Designing a minibinder against a putative pre-16S rRNA nuclease

The surface the binder covers on this Eubacteriales protein, a putative pre-16S rRNA nuclease, consists mostly of helices and adjoining loops, with a short piece of strand at one edge. It mixes hydrophobic side chains with polar and charged ones. The binder is a helical protein of 84 residues.

Target sequence: MDIIMAVDFGDARTGLAVSDSAGMMAHGAGCIEGLGFKKMAAAVAEAAKSREVSLIVVGNPINMNGTEGPRSQKCRDFAAMVGELSGIPVEMQDERLTTVSAHRFLSDSGVSGKDHKKHVDELSATLILEAYMEKRKSQG

Starting binder: MRERILRRLRRILRRVRDHGFEASVIEPLIEVAENEPLDPEQLRFIVRILRYLARSLAHRNPRAAREIRELIRFIKREIRRLEQ

Co-folded model of the target and the binder:
């Protein structure tokens, strides 16, 4: 069975989620922080290889009107580097989930603390992975 | 359906108020349930978040996790009804 890793790339922090070995459920897989662009891509590639991931899915923060901005391009660049470094196929997942964006849910709503930010990043990656898996099932 | 989802979310929030992260996720979820159309796409978004919360709480607050899973089941039934 295929293990899929989802990546929510951010400038300061990158959240990770992985599927189970059966490809049925998504679980948070941590957050990587404090690294520059290239070192972050290397860390994500290593995390994917160490978990024997067969597919990496990177969130694509497309504007709600369907256009791609600078953040989307940076995420595409990140995905390409991760694919090159890991040797694992990489796909992009559209982050336009509902009328309530994932980032609105992930903003700090009066709860502070380093551990809470990690949970927010893991949640974002988990949402990306579940959306991908649901779409994959419907396309069969 | 909206009122039942709201009542159950508020009850879950009370059970997890000492779990700061989980409470901080449920609060905006209540805002979504109050203020947004609850079509199947929105309900699926709610289910995804609830699923994460239930797993996060499975060992730390099993009673809250169980209540979240029950709400998930209710919402999934409502999605099926709306898409018939």
């Amino acid at each position: 069975m295929d293990i899929i890793m989802a990546v929510d790339f951010g400038d300061a922090r990158t959240g990770l989620a992985v599927s189970d070995s059966a490809g049925m459920m998504a679980h948070g897989a941590g957050c990587i922080e404090g690294l520059g662009f290239k070192k972050m891509a290397a860390a994500v590639a290593e995390a994917a290889k160490s978990r024997e991931v067969s597919l990496i899915v990177v969130g694509n923060p497309i504007n709600m009107n369907g256009t791609e901005g600078p953040r989307s391009q940076k995420c595409r660049d990140f995905a390409a580097m991760v694919g090159e470094l890991s040797g694992i196929p990489v796909e992009m997942q559209d982050e336009r989930l509902t009328t309530v964006s994932a980032h609105r849910f992930l903003s700090d709503s009066g709860v502070s603390g380093k551990d809470h930010k990690k949970h927010v990043d893991e949640l974002s990656a988990t949402l990306i992975l579940e959306a991908y898996m649901e779409k994959r099932k419907s396309q069969g | 359906m909206r009122e039942r989802i709201l009542r159950r979310l508020r009850r879950i929030l009370r059970r997890v108020r000492d779990h700061g992260f989980e409470a901080s996720v449920i609060e905006p979820l209540i805002e979504v349930a109050e203020n947004e159309p609850l079509d199947p796409e929105q309900l699926r978004f709610i289910v995804r978040i609830l699923r994460y919360l239930a797993r996060s709480l499975a060992h730390r607050n099993p009673r809250a996790a169980r209540e979240i899973r029950e709400l998930i089941r209710f919402i999934k039934r409502e999605i099926r009804r709306l898409e018939q």

Every structure here, and every gain, loss or lack of change, is estimated by computation rather than measured. Each mutant is built on the best design so far and compared with it. Mutations always refer to the binder. The starting design has no reliably predicted position on the target, so no contacts can be assigned to it.

1. The mutant p.Leu29Tyr/p.Arg51Met puts an aromatic ring in the binder's second helix and removes a charge from its third. The modelled interaction gets weaker. Placement remains uncertain, so contacts cannot explain the loss.

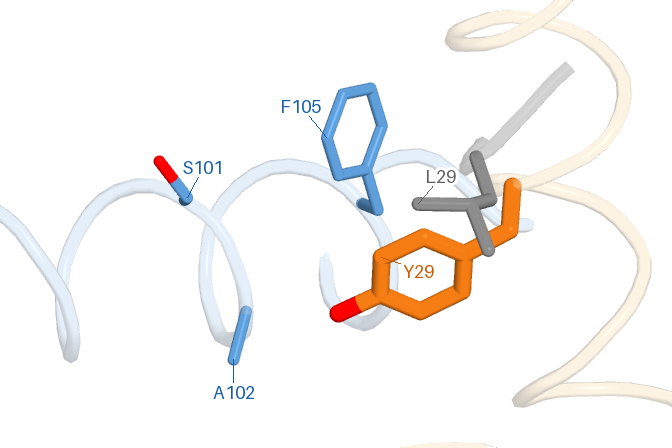
The p.Leu29Tyr site near target Ala102 and Phe105, with the old side chain gray, the new one orange and target residues blue. These views use one predicted model apiece and draw its polar contacts as dashes; some don't hold up in repeat predictions, and the text doesn't count them.

2. With p.Val25Leu/p.Gln42Tyr, side chains grow in the second and third helices. The result is a weaker modelled interaction, again without a dependable pose to interpret.

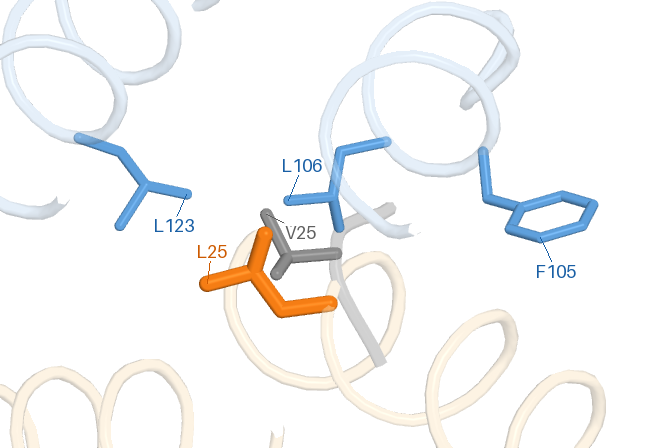
The p.Val25Leu site with target Phe105, Leu106 and Leu123.

3. Next, p.Ser24Ile/p.Arg48Tyr trades a small polar residue in the second helix for a hydrophobic one, and a charge in the third for a ring. The modelled interaction weakens, and the binder still finds no definite position.

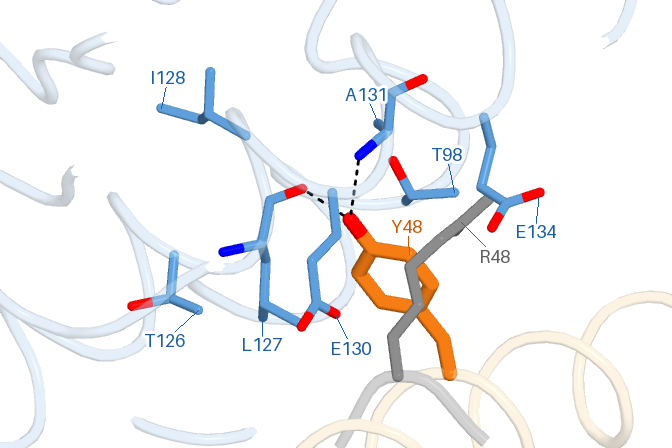
The p.Arg48Tyr site with target Leu127, Glu130, Ala131 and Glu134.

4. In p.Glu36Phe/p.Ile49Leu, an acidic loop residue becomes aromatic and a side chain in the third helix changes its branching. This weakens the modelled interaction, with no trustworthy contacts to say why.

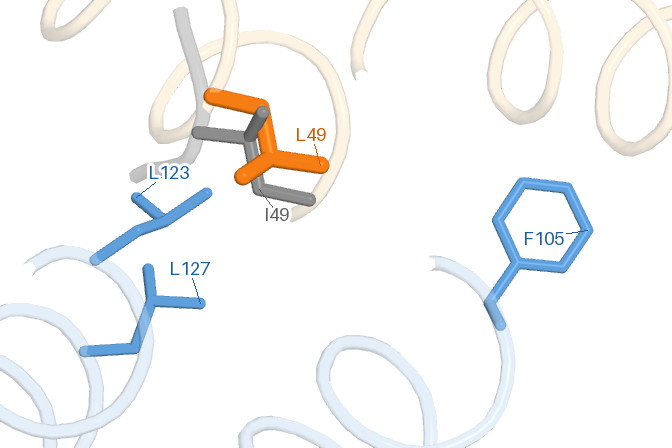
The p.Ile49Leu site with target Phe105, Leu123 and Leu127.

5. The mutation p.Leu29Phe tests a ring by itself in the second helix. The modelled interaction comes out weaker. Leucine is preferred in this background, although the unresolved pose hides the reason.

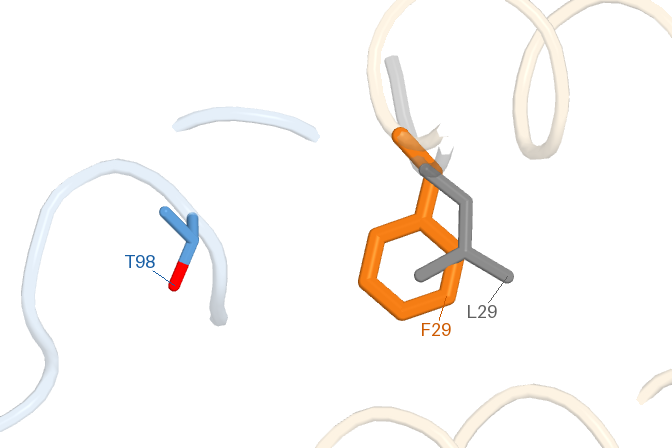
The p.Leu29Phe site near target Thr98, with the old binder superimposed on the new pose.

6. Both mutations in p.Phe45Ile/p.Arg51Glu fall in the third helix, one removing a ring and the other reversing a charge. The modelled interaction gets weaker. The pose stays uncertain, and their effects cannot be separated.

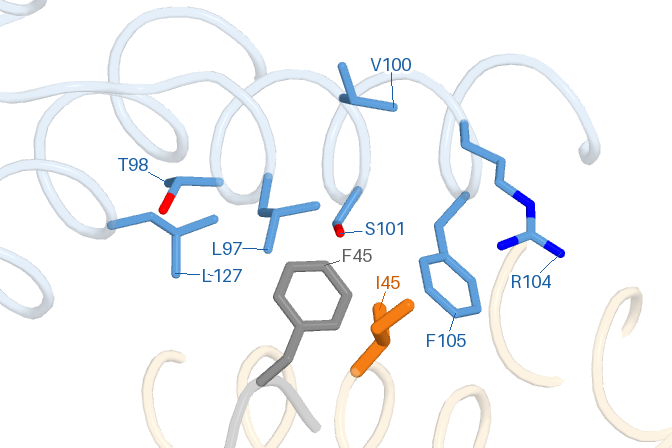
The p.Phe45Ile site with target Leu97, Thr98, Phe105 and Leu127.

7. The mutant p.Phe21Trp/p.Pro28Arg/p.Arg48Tyr enlarges a ring and replaces a proline in the second helix, and revisits tyrosine in the third. Once more the modelled interaction weakens without a convincing placement. The starting design remains the best design so far.

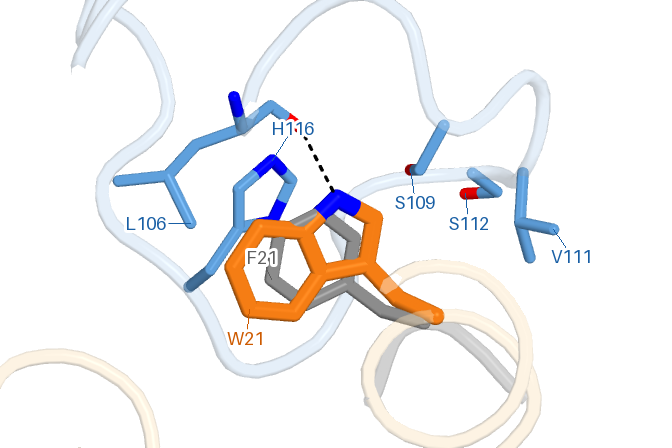
The p.Phe21Trp site near target Leu106, Val111 and His116, with the old binder superimposed on the new pose.

8. The mutation p.Val32Leu lengthens a hydrophobic side chain in the second helix by one carbon. The modelled interaction gets stronger, and the binder now takes a defined position, with Leu32 against the target's Phe105. The extra reach probably helps cover that ring. Leu32 is carried forward.

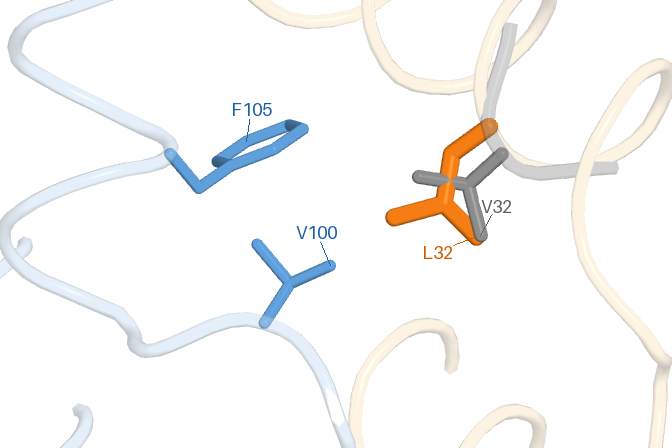
The p.Val32Leu site with target Val100 and Phe105.

9. In p.Asp18Gly/p.Ser24Trp/p.Arg48Tyr, the loop residue Asp18 has no persistent target contact, and Ser24 only grazes the target's Ser109 and Val111. Arg48 lies against target Leu127, Glu130 and Ala131 and forms a salt bridge with Glu134. The modelled interaction becomes much weaker, and the defined pose is lost. Removing the salt bridge or loosening the loop with glycine could contribute, but neither is tested alone.

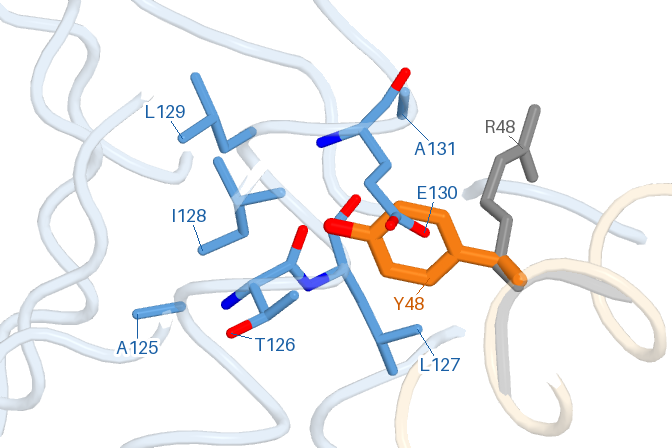
The p.Arg48Tyr site near target Leu127, Glu130 and Ala131, with the mutant superimposed on the earlier pose.

10. Consider p.Phe21Leu/p.Leu29Ala/p.Glu41Arg. Phe21 rests against the target's His116, His119 and Val120, and its backbone hydrogen-bonds to His116. Leu29 touches target Phe105, while Glu41 brushes target Leu97 and Thr98. The modelled interaction weakens sharply, leaving no reliable pose. Shrinking two hydrophobic contacts at once is a plausible cause, though the charge reversal may also matter.

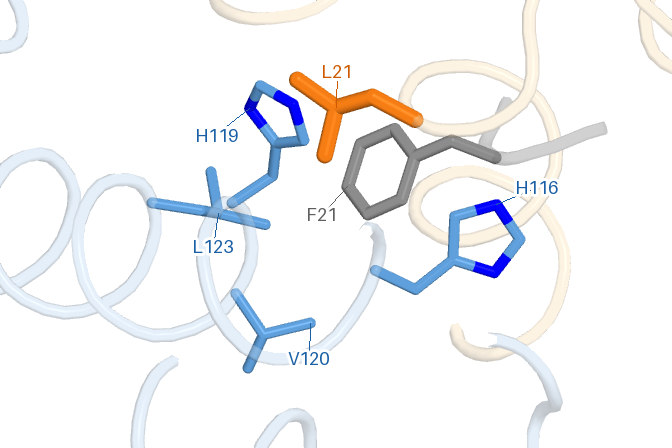
The p.Phe21Leu site with target His116, His119, Val120 and Leu123.

11. The mutant p.Gly20Pro/p.Phe45Ala alters a glycine that skims the target's His116 and a ring nestled among the target's Leu97, Thr98, Ala102 and Phe105. The modelled interaction gets far weaker, and placement becomes uncertain. Alanine probably leaves much of the ring's space empty, although proline's constraint on the backbone cannot be excluded.

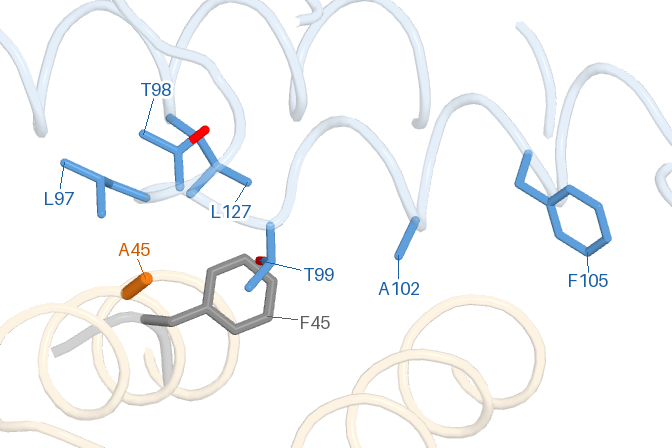
The p.Phe45Ala site with target Leu97, Thr98, Ala102 and Phe105.

12. In p.Ser24Trp/p.Pro28Arg/p.Glu41Asp, Ser24 starts with only its faint contacts to target Ser109 and Val111. Pro28 sits against target Phe105 and Ser109, and Glu41 is at the fringe of target Leu97 and Thr98. The modelled interaction strengthens, and all three mutations are kept.

Trp24 spreads over the target's Leu106, Asp108, Val111, His116 and Val120, hydrogen-bonding to Asp108. Arg28 maintains contact with Phe105 and forms a salt bridge to Asp108, while Asp41 scarcely reaches Thr98. Elsewhere, binder Leu32 and Glu36 meet target Val100 and Arg51 pairs with target Glu134, although Phe21 and Gln42 each lose a hydrogen bond. Broader coverage and charge pairing probably drive the gain. Trp24 and Arg28 each appeared in a weaker mutant earlier, so a combination's result is no verdict on its members.

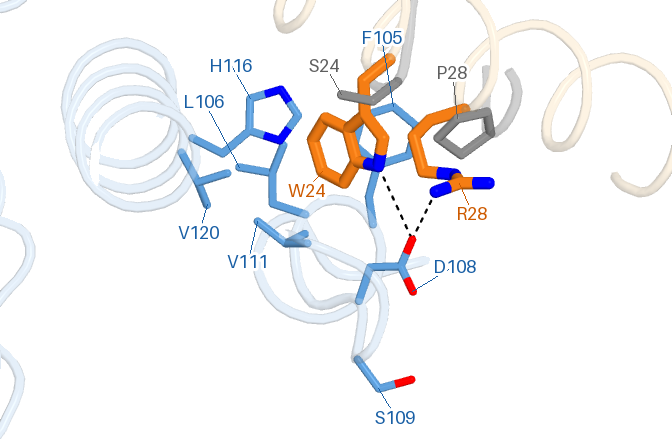
The p.Ser24Trp/p.Pro28Arg sites with target Phe105, Leu106, Asp108, Val111, His116 and Val120.

13. With p.Leu29Tyr/p.Arg55Ala, the old leucine touches the target's Phe105. The old arginine, in the third helix, lies along target Met25, hydrogen-bonds to the backbone of Ala26 and forms a salt bridge with Glu130. A much weaker modelled interaction follows, with no dependable pose. Alanine cannot supply those polar links, and tyrosine may fit poorly, as phenylalanine at position 29 also fared worse.

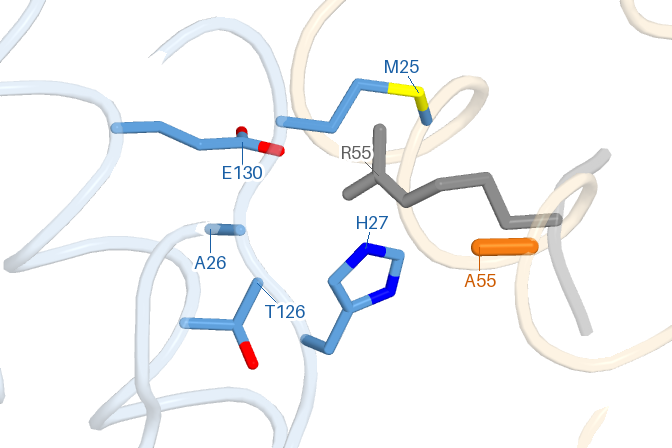
The p.Arg55Ala site with target Met25, Ala26 and Glu130.

14. The single mutation p.Tyr52Met replaces a ring in the third helix that leans on the target's Leu123 and Thr126. The modelled interaction gets much weaker, and the binder loses its defined position. A flexible chain apparently cannot stand in for the broad, rigid tyrosine.

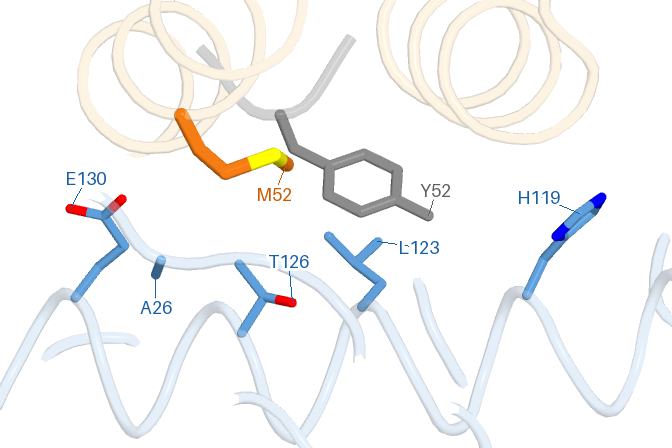
The p.Tyr52Met site with target Leu123, Thr126 and Glu130.

15. The mutation p.Tyr52Leu offers a branched side chain to the same target residues, Leu123 and Thr126. Here too the modelled interaction weakens greatly and the pose is unresolved. Together, the two substitutions suggest that hydrophobicity is insufficient: the site seems to need tyrosine's ring, its hydroxyl or both.

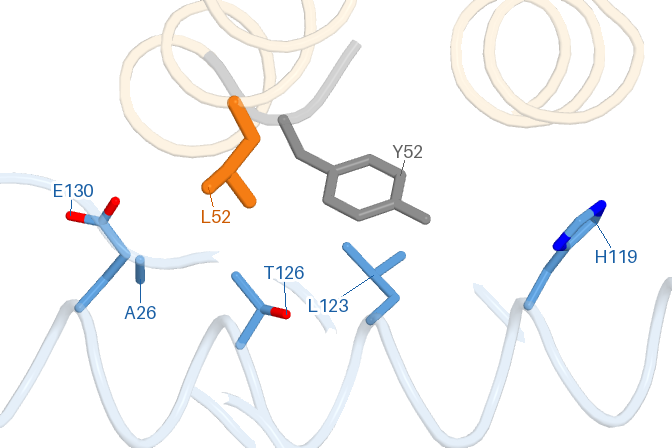
The p.Tyr52Leu site with target Leu123, Thr126 and Glu130.

16. In p.His19Glu/p.Gly20Pro/p.Arg28Gln, the loop residue His19 has no lasting target contact, and Gly20 lightly touches target His116. Arg28 contacts the target's Phe105 and pairs with Asp108. The modelled interaction gets weaker. Glu19 and Pro20 engage the target no more than their predecessors, while Gln28 keeps the Phe105 contact but cannot form the salt bridge. That loss is a likely contributor. Binder Leu32 also leaves Val100 and Gln42 loses its hydrogen bond to Thr98, though Ile49 gains contact with Leu123.

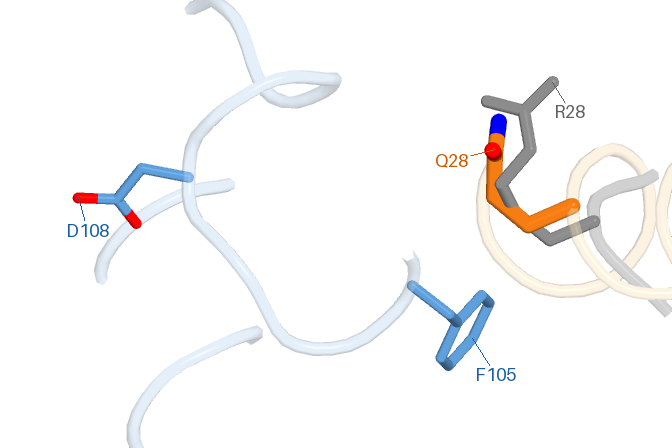
The p.Arg28Gln site with target Phe105 and Asp108.

17. The mutant p.Arg48Trp/p.Ile49Val changes neighbours in the third helix. Arg48 touches the target's Leu127 and forms a salt bridge with Glu134, while Ile49 contacts target Phe105 and Leu127. The modelled interaction becomes much stronger, making this the best design so far.

Trp48 lies across the target's Glu130, Ala131 and Glu134, and the smaller Val49 retains both of isoleucine's partners. Binder Val25 reaches Leu123, Arg28 hydrogen-bonds to the backbone of Arg104, and Gln42 regains its bond to Thr99. Both Arg48 and Arg51 give up salt bridges to Glu134, and Leu32 leaves Val100. The indole may gain by covering alanine and the glutamates' carbon chains, while valine may let the helices settle closer. Neither is tested alone, and the weaker Tyr48 mutants caution against assuming that any ring will do.

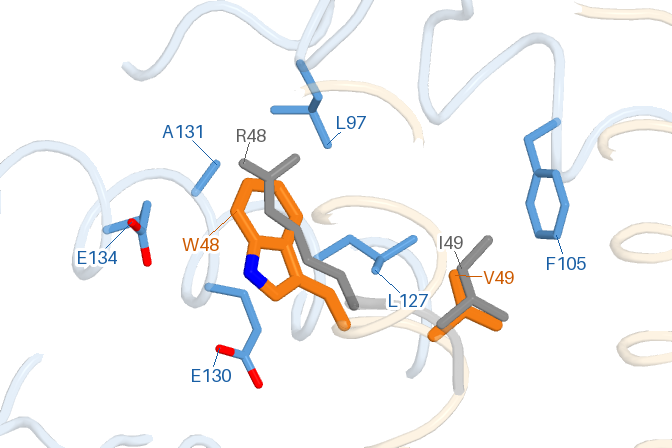
The p.Arg48Trp/p.Ile49Val sites with target Phe105, Leu127, Glu130, Ala131 and Glu134.

18. In p.Asp41Gln/p.Gln42Ile/p.Val49Leu, Asp41 begins just within reach of the target's Thr98. Gln42 hydrogen-bonds to target Thr98 and Thr99, and Val49 fits against target Phe105 and Leu127. The modelled interaction is far weaker. Gln41 now contacts Thr99, but Ile42 only grazes Thr99 and Val100, and Leu49 keeps Phe105 while exchanging Leu127 for Leu123. Although Trp48 gains Leu127, binder Trp24, Val25 and Arg28 each lose a contact. The missing hydrogen bonds and altered packing are both plausible causes.

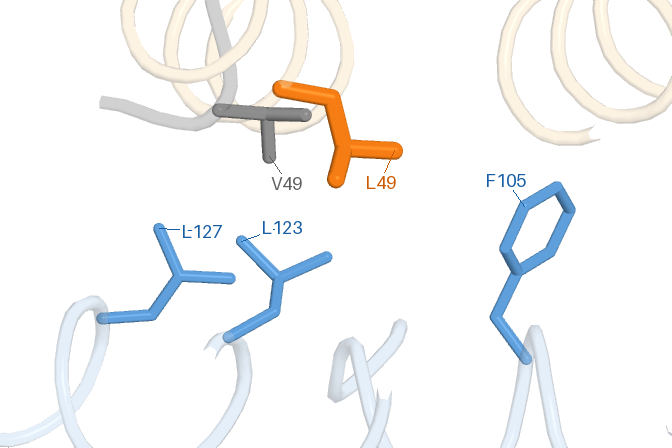
The p.Val49Leu site with target Phe105, Leu123 and Leu127.

19. The mutant p.Phe21Leu/p.Leu29Ile/p.Tyr52Met changes three contact residues. Phe21 covers the target's His116, His119, Val120 and Leu123, and Leu29 touches Phe105. Tyr52 rests on target Leu123 and Thr126 and by now also hydrogen-bonds to Glu122. The modelled interaction weakens severely, and no reliable pose survives. Met52 alone caused a large loss earlier, so it may be enough to explain this one.

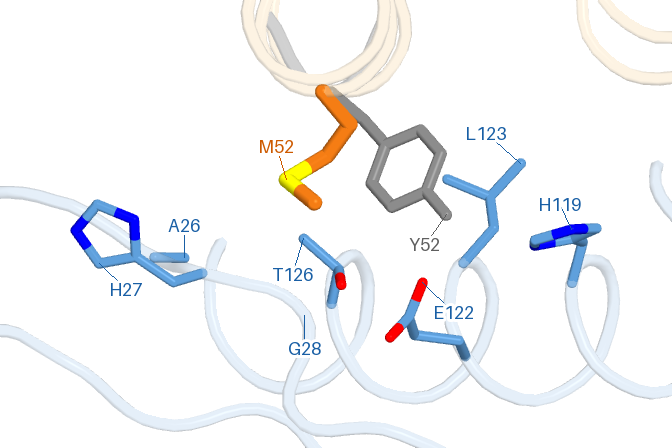
The p.Tyr52Met site near target Glu122, Leu123 and Thr126, with the mutant superimposed on the earlier pose.

The best design overall is mutant 17, which carries p.Ser24Trp/p.Pro28Arg/p.Val32Leu/p.Glu41Asp/p.Arg48Trp/p.Ile49Val. Its modelled interaction is much stronger than the starting design's, and its interface is predicted with confidence.

Final binder: MRERILRRLRRILRRVRDHGFEAWVIERLIELAENEPLDPDQLRFIVWVLRYLARSLAHRNPRAAREIRELIRFIKREIRRLEQ

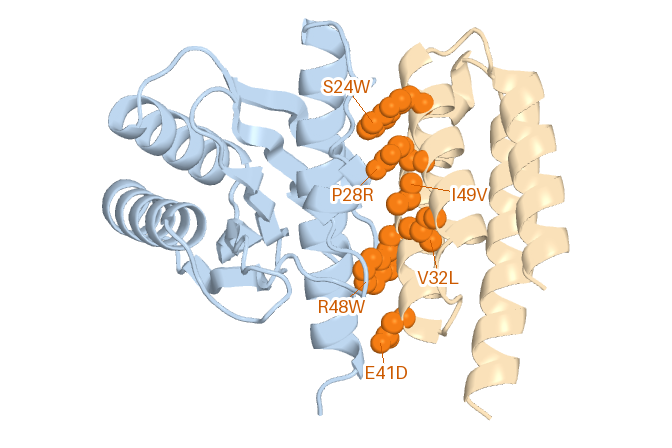
The final complex, with the target pale blue, the binder pale orange and side chains that differ from the start as orange spheres.

The predictions favor a binder whose second and third helices surround the target's Phe105 and cover Leu123 and Leu127. Binder Leu29, Leu32, Phe45 and Val49 supply a hydrophobic core around Phe105. Large aromatic residues extend it: Phe21 and Trp24 near target His116 and Val120, Trp48 over Ala131 and the nearby glutamates, and Tyr52 on Leu123 and Thr126. Single mutations support Leu32, Tyr52 and, less directly, Leu29; the other preferences rest on combinations and contacts.

Around this core, the models favor polar side chains with specific partners. In the final complex, binder Gln42 hydrogen-bonds to target Thr98 and Thr99, Arg28 bonds to the backbone of Arg104 and Phe105, and Glu36 pairs with Arg104. Binder Arg51 and Arg55 form salt bridges with target Glu130 and hydrogen-bond to the backbone of Met24 and Ala26, respectively.

The predictions argue most clearly against replacing Tyr52 with methionine or leucine. They also discourage rings at position 29, leucine at 49, shrinking Phe21 or Phe45, and removing the polar groups of Arg28, Gln42 or Arg55.